The target is small ribosomal subunit protein bS6, from unclassified candidate division Zixibacteria.

Target sequence: MKKYETTFVLDSVLDNDSIEKEIKKVSDVITNSGGNIIKSEKWGIKRFAYPIAGKQQGFYTYIVFEGSPKTPQELEKIYKLNEACLRFLTVIHSGEEISAVTEKKPEVTTGAK

Starting minibinder: SSSSSKASLIMSAINELAREAAEEDEDEDEDDDRDVRRVAALMKEAVKDDDAKRELREYLDLLEFMAEAGGSRRVRRLVSAAREVLNQ

In silico complex, binder last:
Amino acid sequence: MKKYETTFVLDSVLDNDSIEKEIKKVSDVITNSGGNIIKSEKWGIKRFAYPIAGKQQGFYTYIVFEGSPKTPQELEKIYKLNEACLRFLTVIHSGEEISAVTEKKPEVTTGAK
Amino acid sequence: SSSSSKASLIMSAINELAREAAEEDEDEDEDDDRDVRRVAALMKEAVKDDDAKRELREYLDLLEFMAEAGGSRRVRRLVSAAREVLNQ
């Protein structure tokens, strides 16, 4: 199993329910392939520097997962078939634990009155 | 289109360079020069095509967001090198 990062950009005309369905579809491909999702973040709407398919902005989602080397290829297939998916990229994660997974340390009360 | 295919192939090659760096456990001192030369070689054909350059810039923006989220300094340097080639 290797760690991967995948980001995909959805057409911002999709409503929130449709966005959630697309995120779930990507997540299901990962888990159905025997992978494990480490982090899933909605980055939200960002404007493009140059129009993509006539669109000026898109909804960005970032997922970190563990999976087989075949999983990125399966994701690429679903991204390419999805007309609402404007851009995508999947890369190998470079080995360090994701520090942005919040390390919840117990907060020590200092005895303020 | 074929422009998208070229940019996608170049980004896959840049991703491969980042993967190699993660596995080698080497000091950063020598890697910077090597990375710049390898990126320039990979992008040599893309800089001749304005559509491919635009596509690659959008993929580099995406990769930069991912490098910031993942904390990878090496990937950020690769992005910077690729942008320098595109701006020639």

Every structure and binding outcome described here was predicted by computation rather than measured.

## Design 1: Met66→Ile

Against the target, the Met66→Ile form was predicted to perform far worse than the starting design. Met66, in the binder's third helix, had rested against the target's Glu5, Thr6, Thr7, Tyr62 and Leu89, whereas the variant could not be placed reliably. Isoleucine is shorter and branches near the backbone, so it probably lacked the reach and flexibility to fit this patch.

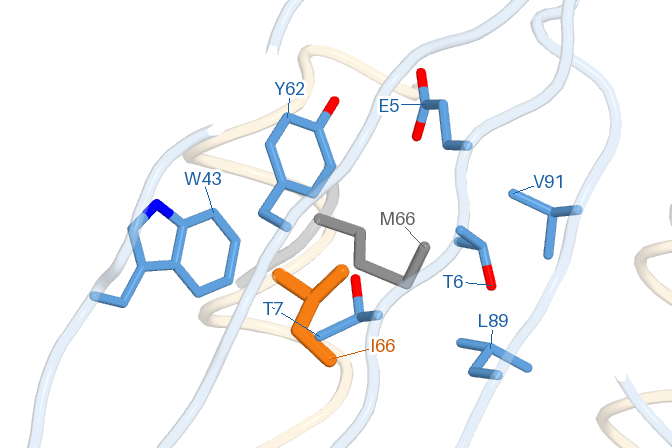
Met66→Ile near the target's Thr7, Tyr62 and Leu89, with the old side chain gray, the new one orange and target residues blue. In every panel, a dashed line is a polar contact in that particular model; only those that persist from model to model count as bonds in the text.

## Design 2: Gly70→Gln

With the starting design as the baseline, Gly70→Gln lowered predicted affinity. This third-helix glycine had only grazed the target's Glu5, Tyr62 and His93, and with glutamine the complex became uncertain. There may have been little room for a side chain.

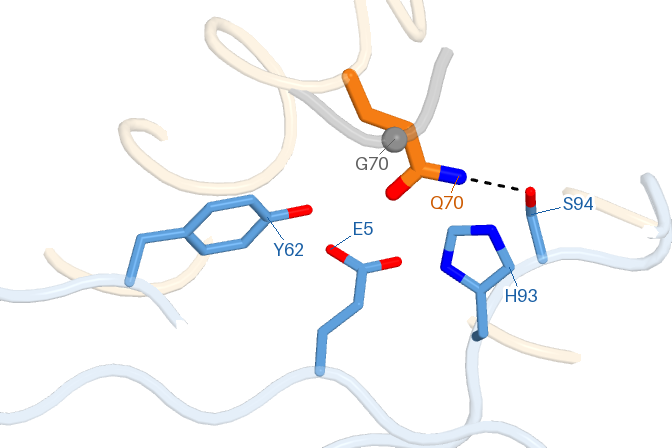
Gly70→Gln beside the target's Glu5, Tyr62 and His93.

## Design 3: Met66→Val

In simulations, the Met66→Val variant was predicted to bind far less favorably than the starting design. Methionine's contacts across the target's strands gave way to no dependable arrangement. Valine shares isoleucine's branching and is smaller still, again suggesting that being hydrophobic was not enough here.

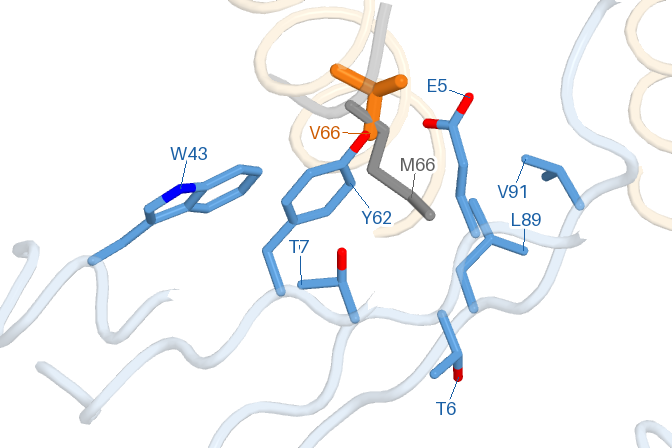
Met66→Val overlaid on the earlier pose, near the target's Thr7, Tyr62 and Leu89.

## Design 4: Leu62→Asp

The Leu62→Asp form fared far worse than the starting design in the predictions. The binder's Leu62, one helical turn from Met66, had nestled against the target's Thr7, Tyr60, Phe88 and Leu89, but the variant found no convincing fit. Burying a carboxylate on this largely nonpolar surface would probably cost hydration with little in return.

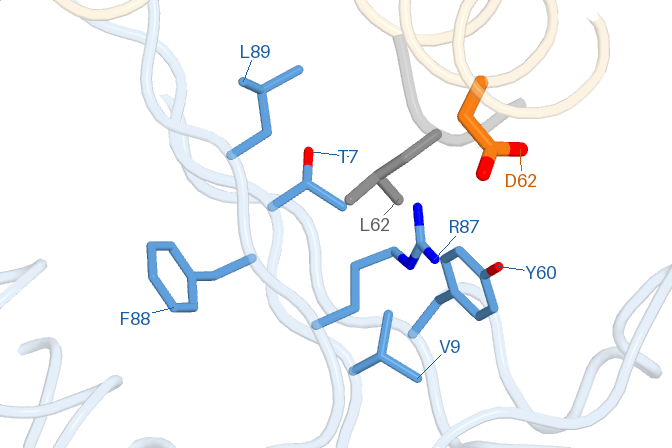
Leu62→Asp among the target's Thr7, Tyr60, Phe88 and Leu89.

## Design 5: Glu55→Ile, Tyr59→Phe and Leu63→Val

Together, Glu55→Ile, Tyr59→Phe and Leu63→Val sharply lowered predicted affinity relative to the starting design. Along the third helix, Glu55 had formed a salt bridge with the target's Arg87, Tyr59 had leaned on that arginine, and Leu63 had touched the target's Leu89. The variant's position was unresolved. Losing the charge, the hydroxyl or leucine's reach could each have contributed.

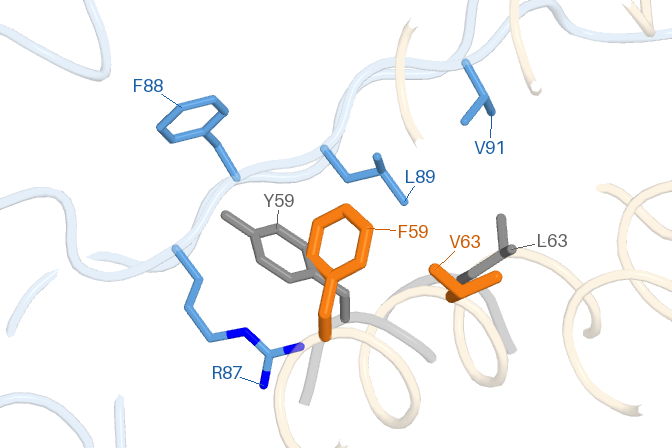
Tyr59→Phe and Leu63→Val near the target's Arg87 and Leu89.

## Design 6: Ala69→Ile

In the modelled complex, Ala69→Ile bound far less favorably than the starting design. The alanine, in the third helix, had fitted against the target's Trp43 and Tyr62, while isoleucine yielded no trustworthy placement. Its bulk probably crowded these aromatic rings.

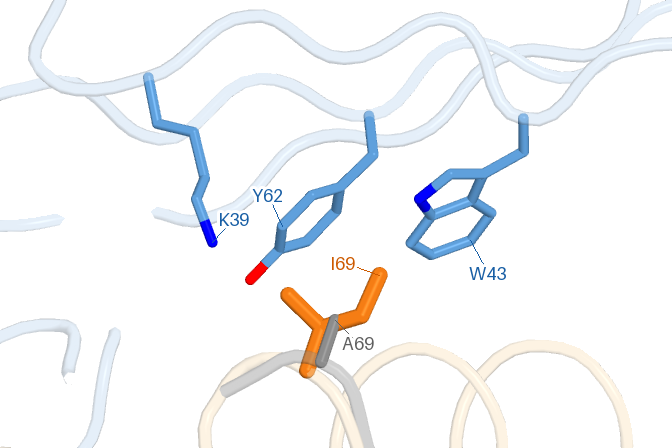
Ala69→Ile overlaid on the earlier pose, beside the target's Trp43 and Tyr62.

## Design 7: Asp29→Glu

The Asp29→Glu form was predicted to outperform the starting design, and became the best design so far. The substitution lengthened a side chain in an acidic binder loop without changing its charge. Neither residue touched the target consistently, so contacts did not explain the gain.

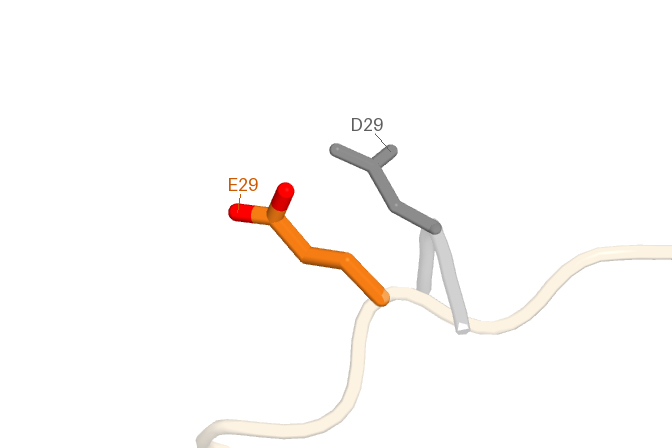
Asp29→Glu with the old binder overlaid on the new pose and no target residue close enough to draw.

## Design 8: Asn15→Tyr, Gly71→Ala and Arg76→Glu

Relative to the best design so far, Asn15→Tyr, Gly71→Ala and Arg76→Glu lowered computed affinity. Asn15, in the first helix, had originally hydrogen-bonded to the backbone of the target's Thr90, but had no lasting contact in the Glu29 design. Tyr15 reached the target's Leu89. Loop residue 71 went from brushing the target's Gly95 to touching its Tyr62 and forming a backbone hydrogen bond with its Ile98, which the previously unengaged position 76, in the fourth helix, also met.

However, the binder moved, separating its Met66 from the target's Thr6 and Tyr62, and its Arg54 from the target's Tyr50. These losses may have outweighed the new contacts.

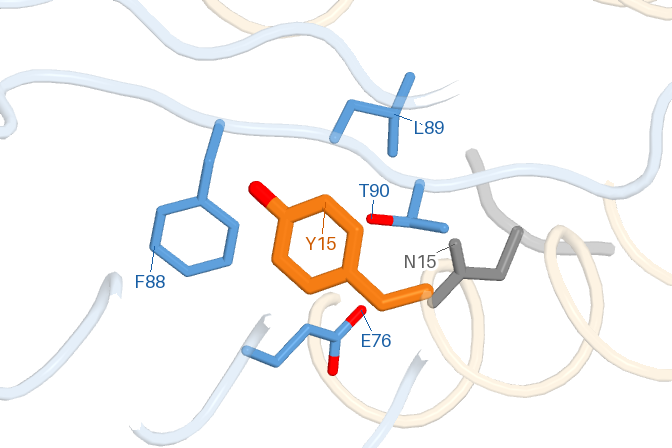
Asn15→Tyr near the target's Phe88, Leu89 and Thr90.

## Design 9: Arg57→His

In simulations, the Arg57→His variant was predicted to bind less favorably than the best design so far. The third-helix arginine had no persistent partner, whereas histidine lay against the target's loop residue Tyr50 as the binder repositioned. The added contact left the decline unexplained.

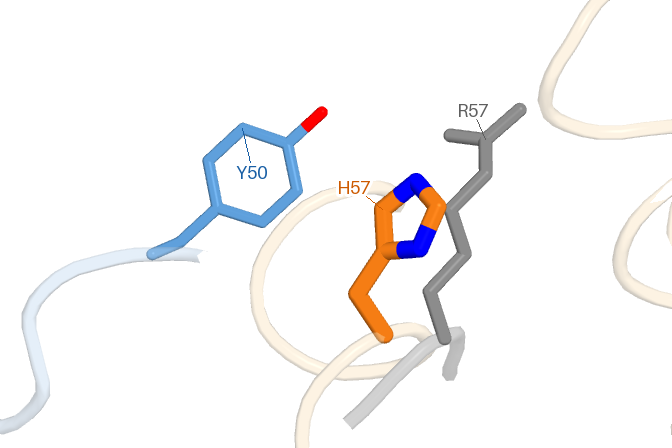
Arg57→His beside the target's Tyr50.

## Design 10: Asn15→Phe, Tyr59→Asn and Arg76→Lys

The form with Asn15→Phe, Tyr59→Asn and Arg76→Lys was predicted to perform far worse than the best design so far. Phe15 gained contact with the target's Leu89, Asn59 stayed against the target's Arg87 and added a hydrogen bond, and Lys76 remained unengaged. Despite new polar contacts elsewhere, the shifted binder lost packing from Arg54, Leu62 and Met66 to the target's Tyr50, Tyr60 and Tyr62, respectively. As in design 8, a ring at position 15 accompanied poorer third-helix packing, though neither design isolated its effect.

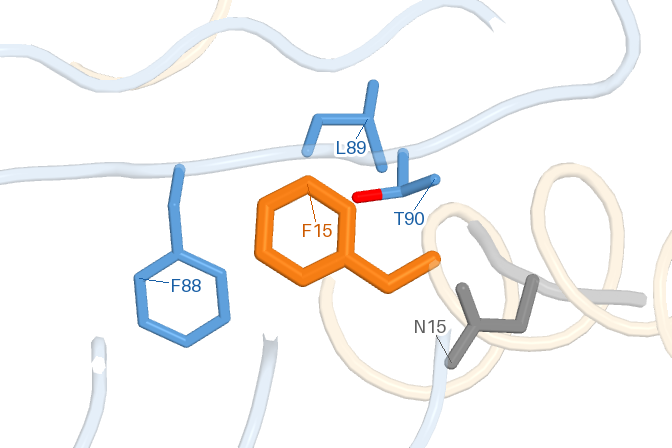
Asn15→Phe near the target's Phe88, Leu89 and Thr90.

## Design 11: Asn15→Ala

With the best design so far as the baseline, Asn15→Ala reduced predicted affinity. Where asparagine had held no stable contact, alanine skimmed the target's Leu89, Thr90 and Val91. The binder resettled, gaining a salt bridge from Glu23 to the target's Lys2 but losing Leu62's contact with the target's Leu89. With smaller and larger replacements both appearing in poorer designs, asparagine's size or polar amide may have mattered.

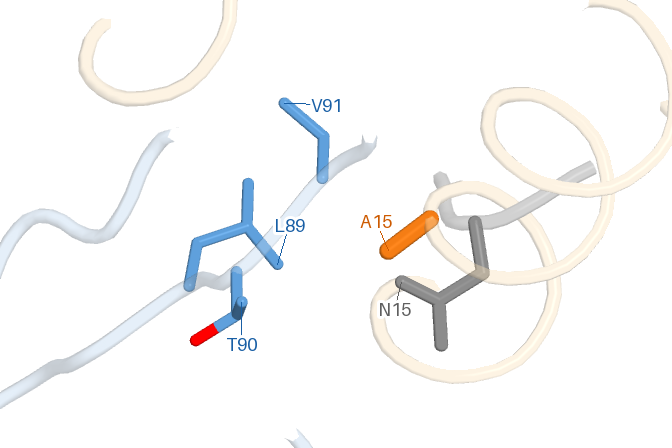
Asn15→Ala beside the target's Leu89, Thr90 and Val91.

## Design 12: Ala18→Lys, Glu55→Val and Leu62→Phe

In the modelled complex, the variant with Ala18→Lys, Glu55→Val and Leu62→Phe bound far less favorably than the best design so far. Lys18 gave an unengaged first-helix position a salt bridge to the target's Glu76, while Val55 lost what had become a faint contact with the target's Arg87. Phe62 extended leucine's contacts with the target's Tyr60 and Leu89 to Thr7, Val9, Arg87 and Phe88.

Yet the binder shifted, and its Arg54, Leu63 and Met66 each lost a partner. The larger ring may have displaced its neighbors, although the other substitutions could also have been responsible.

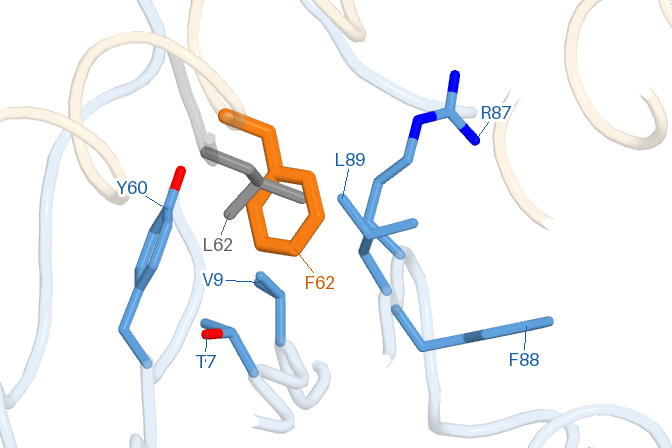
Leu62→Phe among the target's Thr7, Val9, Tyr60, Arg87, Phe88 and Leu89.

## Design 13: Glu58→Ile

Against the target, Glu58→Ile was predicted to perform better than the best design so far, and replaced it, with Glu29 retained. Both side chains at this third-helix position lay against the target's loop residue Ile52, although the binder's orientation changed. Isoleucine probably offered that nonpolar neighbor a better partner and avoided partly burying a charge.

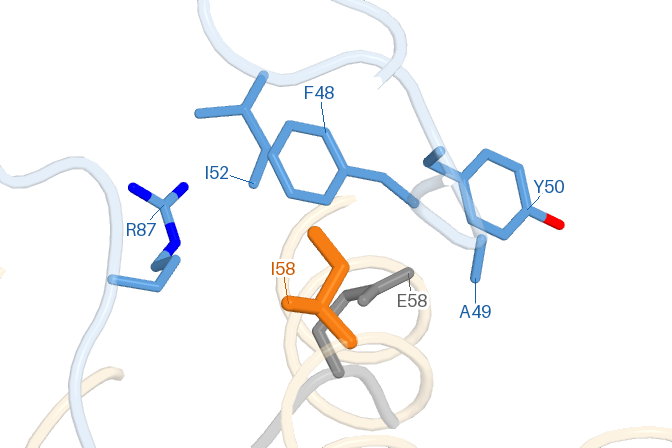
Glu58→Ile near the target's Phe48, Tyr50 and Ile52.

## Design 14: Ala22→Leu, Ile58→Ala and Phe65→Val

Compared with the best design so far, Ala22→Leu, Ile58→Ala and Phe65→Val greatly lowered predicted affinity. Ala22, in the first helix, had no regular partner at this stage, but Ile58 had met the target's Ile52, and the third helix's Phe65 had covered the target's Trp43, Lys46 and Tyr60. No reliable complex emerged. Shrinking two hydrophobic contacts was a plausible cause, though the individual effects were unknown.

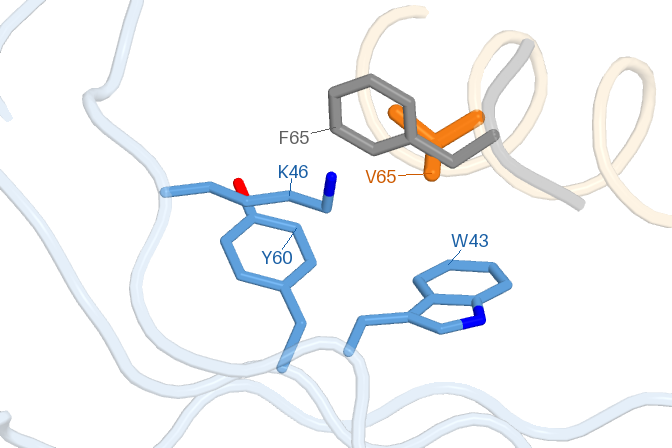
Phe65→Val beside the target's Trp43, Lys46 and Tyr60.

## Design 15: Ala69→Pro

In simulations, the Ala69→Pro variant was predicted to bind far less favorably than the best design so far. Alanine's fit against the target's Trp43 and Tyr62 gave way to an uncertain placement. Proline lacks the backbone hydrogen that a helix uses for bonding, and may have distorted it. Together with the isoleucine result, this suggested a need for a small, helix-friendly residue.

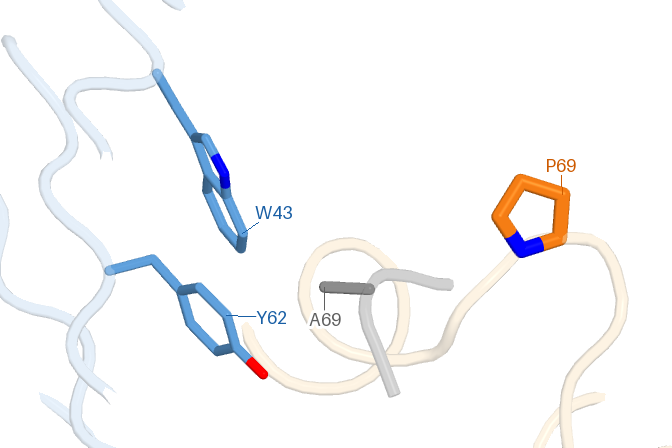
Ala69→Pro overlaid on the earlier pose, beside the target's Trp43 and Tyr62.

## Design 16: Ile58→Arg

The Ile58→Arg form was predicted to do far worse than the best design so far. Isoleucine had packed against the target's Ile52, whereas the arginine variant could not be docked with confidence. With isoleucine favored over both glutamate and arginine, this site appeared to prefer nonpolar packing to either charge.

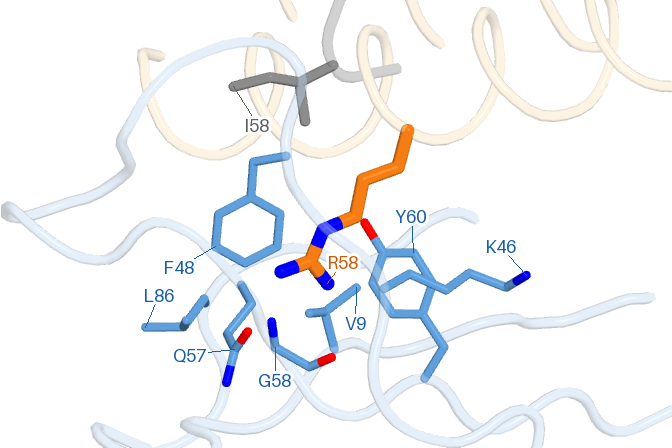
Ile58→Arg overlaid on the earlier pose, near the target's Lys46, Phe48 and Tyr60.

## Design 17: Arg19→Leu, Asp27→Thr and Leu62→Ile

With the best design so far as the baseline, Arg19→Leu, Asp27→Thr and Leu62→Ile greatly raised predicted affinity, and all three were kept. In the first helix, Arg19 had lacked a consistent partner in the preceding best design, whereas Leu19 settled against the target's Ile92 and Ser94. Loop position 27 stayed unengaged. Ile62 kept leucine's contact with the target's Leu89 and exchanged the target's Tyr60 for Thr7.

As the binder shifted, Asn15 came to rest on the target's Val91 and hydrogen-bonded to Ser94 and the backbone of Ile92. Firmer anchoring of the first helix may explain the gain, but no single substitution could be credited.

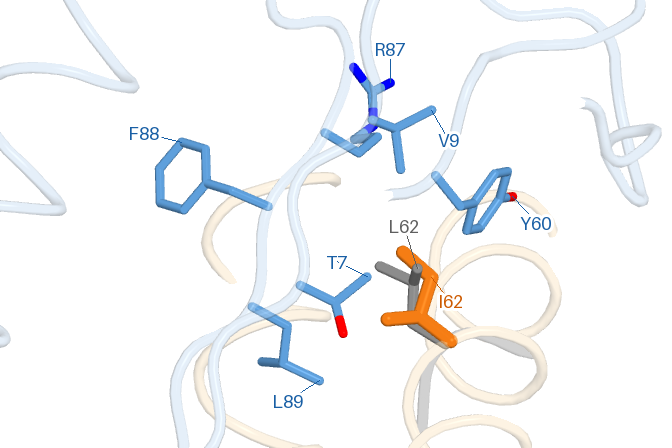
Leu62→Ile among the target's Thr7, Tyr60 and Leu89.

## The final design

Design 17 was the best overall, carrying Arg19→Leu, Asp27→Thr, Asp29→Glu, Glu58→Ile and Leu62→Ile. Its interface was modelled with confidence, and its predicted binding was far better than the starting design's.

Final sequence: SSSSSKASLIMSAINELALEAAEEDETEEEDDDRDVRRVAALMKEAVKDDDAKRELRIYLDILEFMAEAGGSRRVRRLVSAAREVLNQ

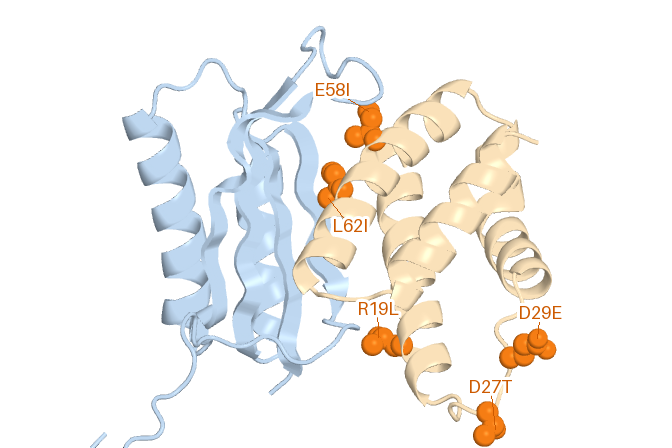
The final complex, with the target pale blue, the binder pale orange and side chains that differ from the start as orange spheres.

## What the target wants from a binder

The predictions favored a third helix with closely fitted hydrophobic side chains: Ile58 against the target's Tyr50 and Ile52, a medium-sized aliphatic residue at 62 against its Thr7 and Leu89, and a long, flexible Met66 across its strands. Phe65 and the small Ala69 met the aromatic patch around the target's Trp43, and position 70 did better as glycine than glutamine.

The favored design also kept Glu55 and Tyr59 at the target's Arg87, Met11 and Leu63 at its Leu89, and Arg54 and Arg57 at its Tyr50, though most of these were never changed alone. On the first helix, it paired a hydrogen-bonding Asn15 with a nonpolar Leu19 near the target's Ile92 and Ser94.

The predictions argued against charge at 58, aspartate at 62, short branched residues at 66, bulk or proline at 69, and replacing Asn15. New contacts were no guarantee of better predicted binding, especially when the third helix lost packing in exchange.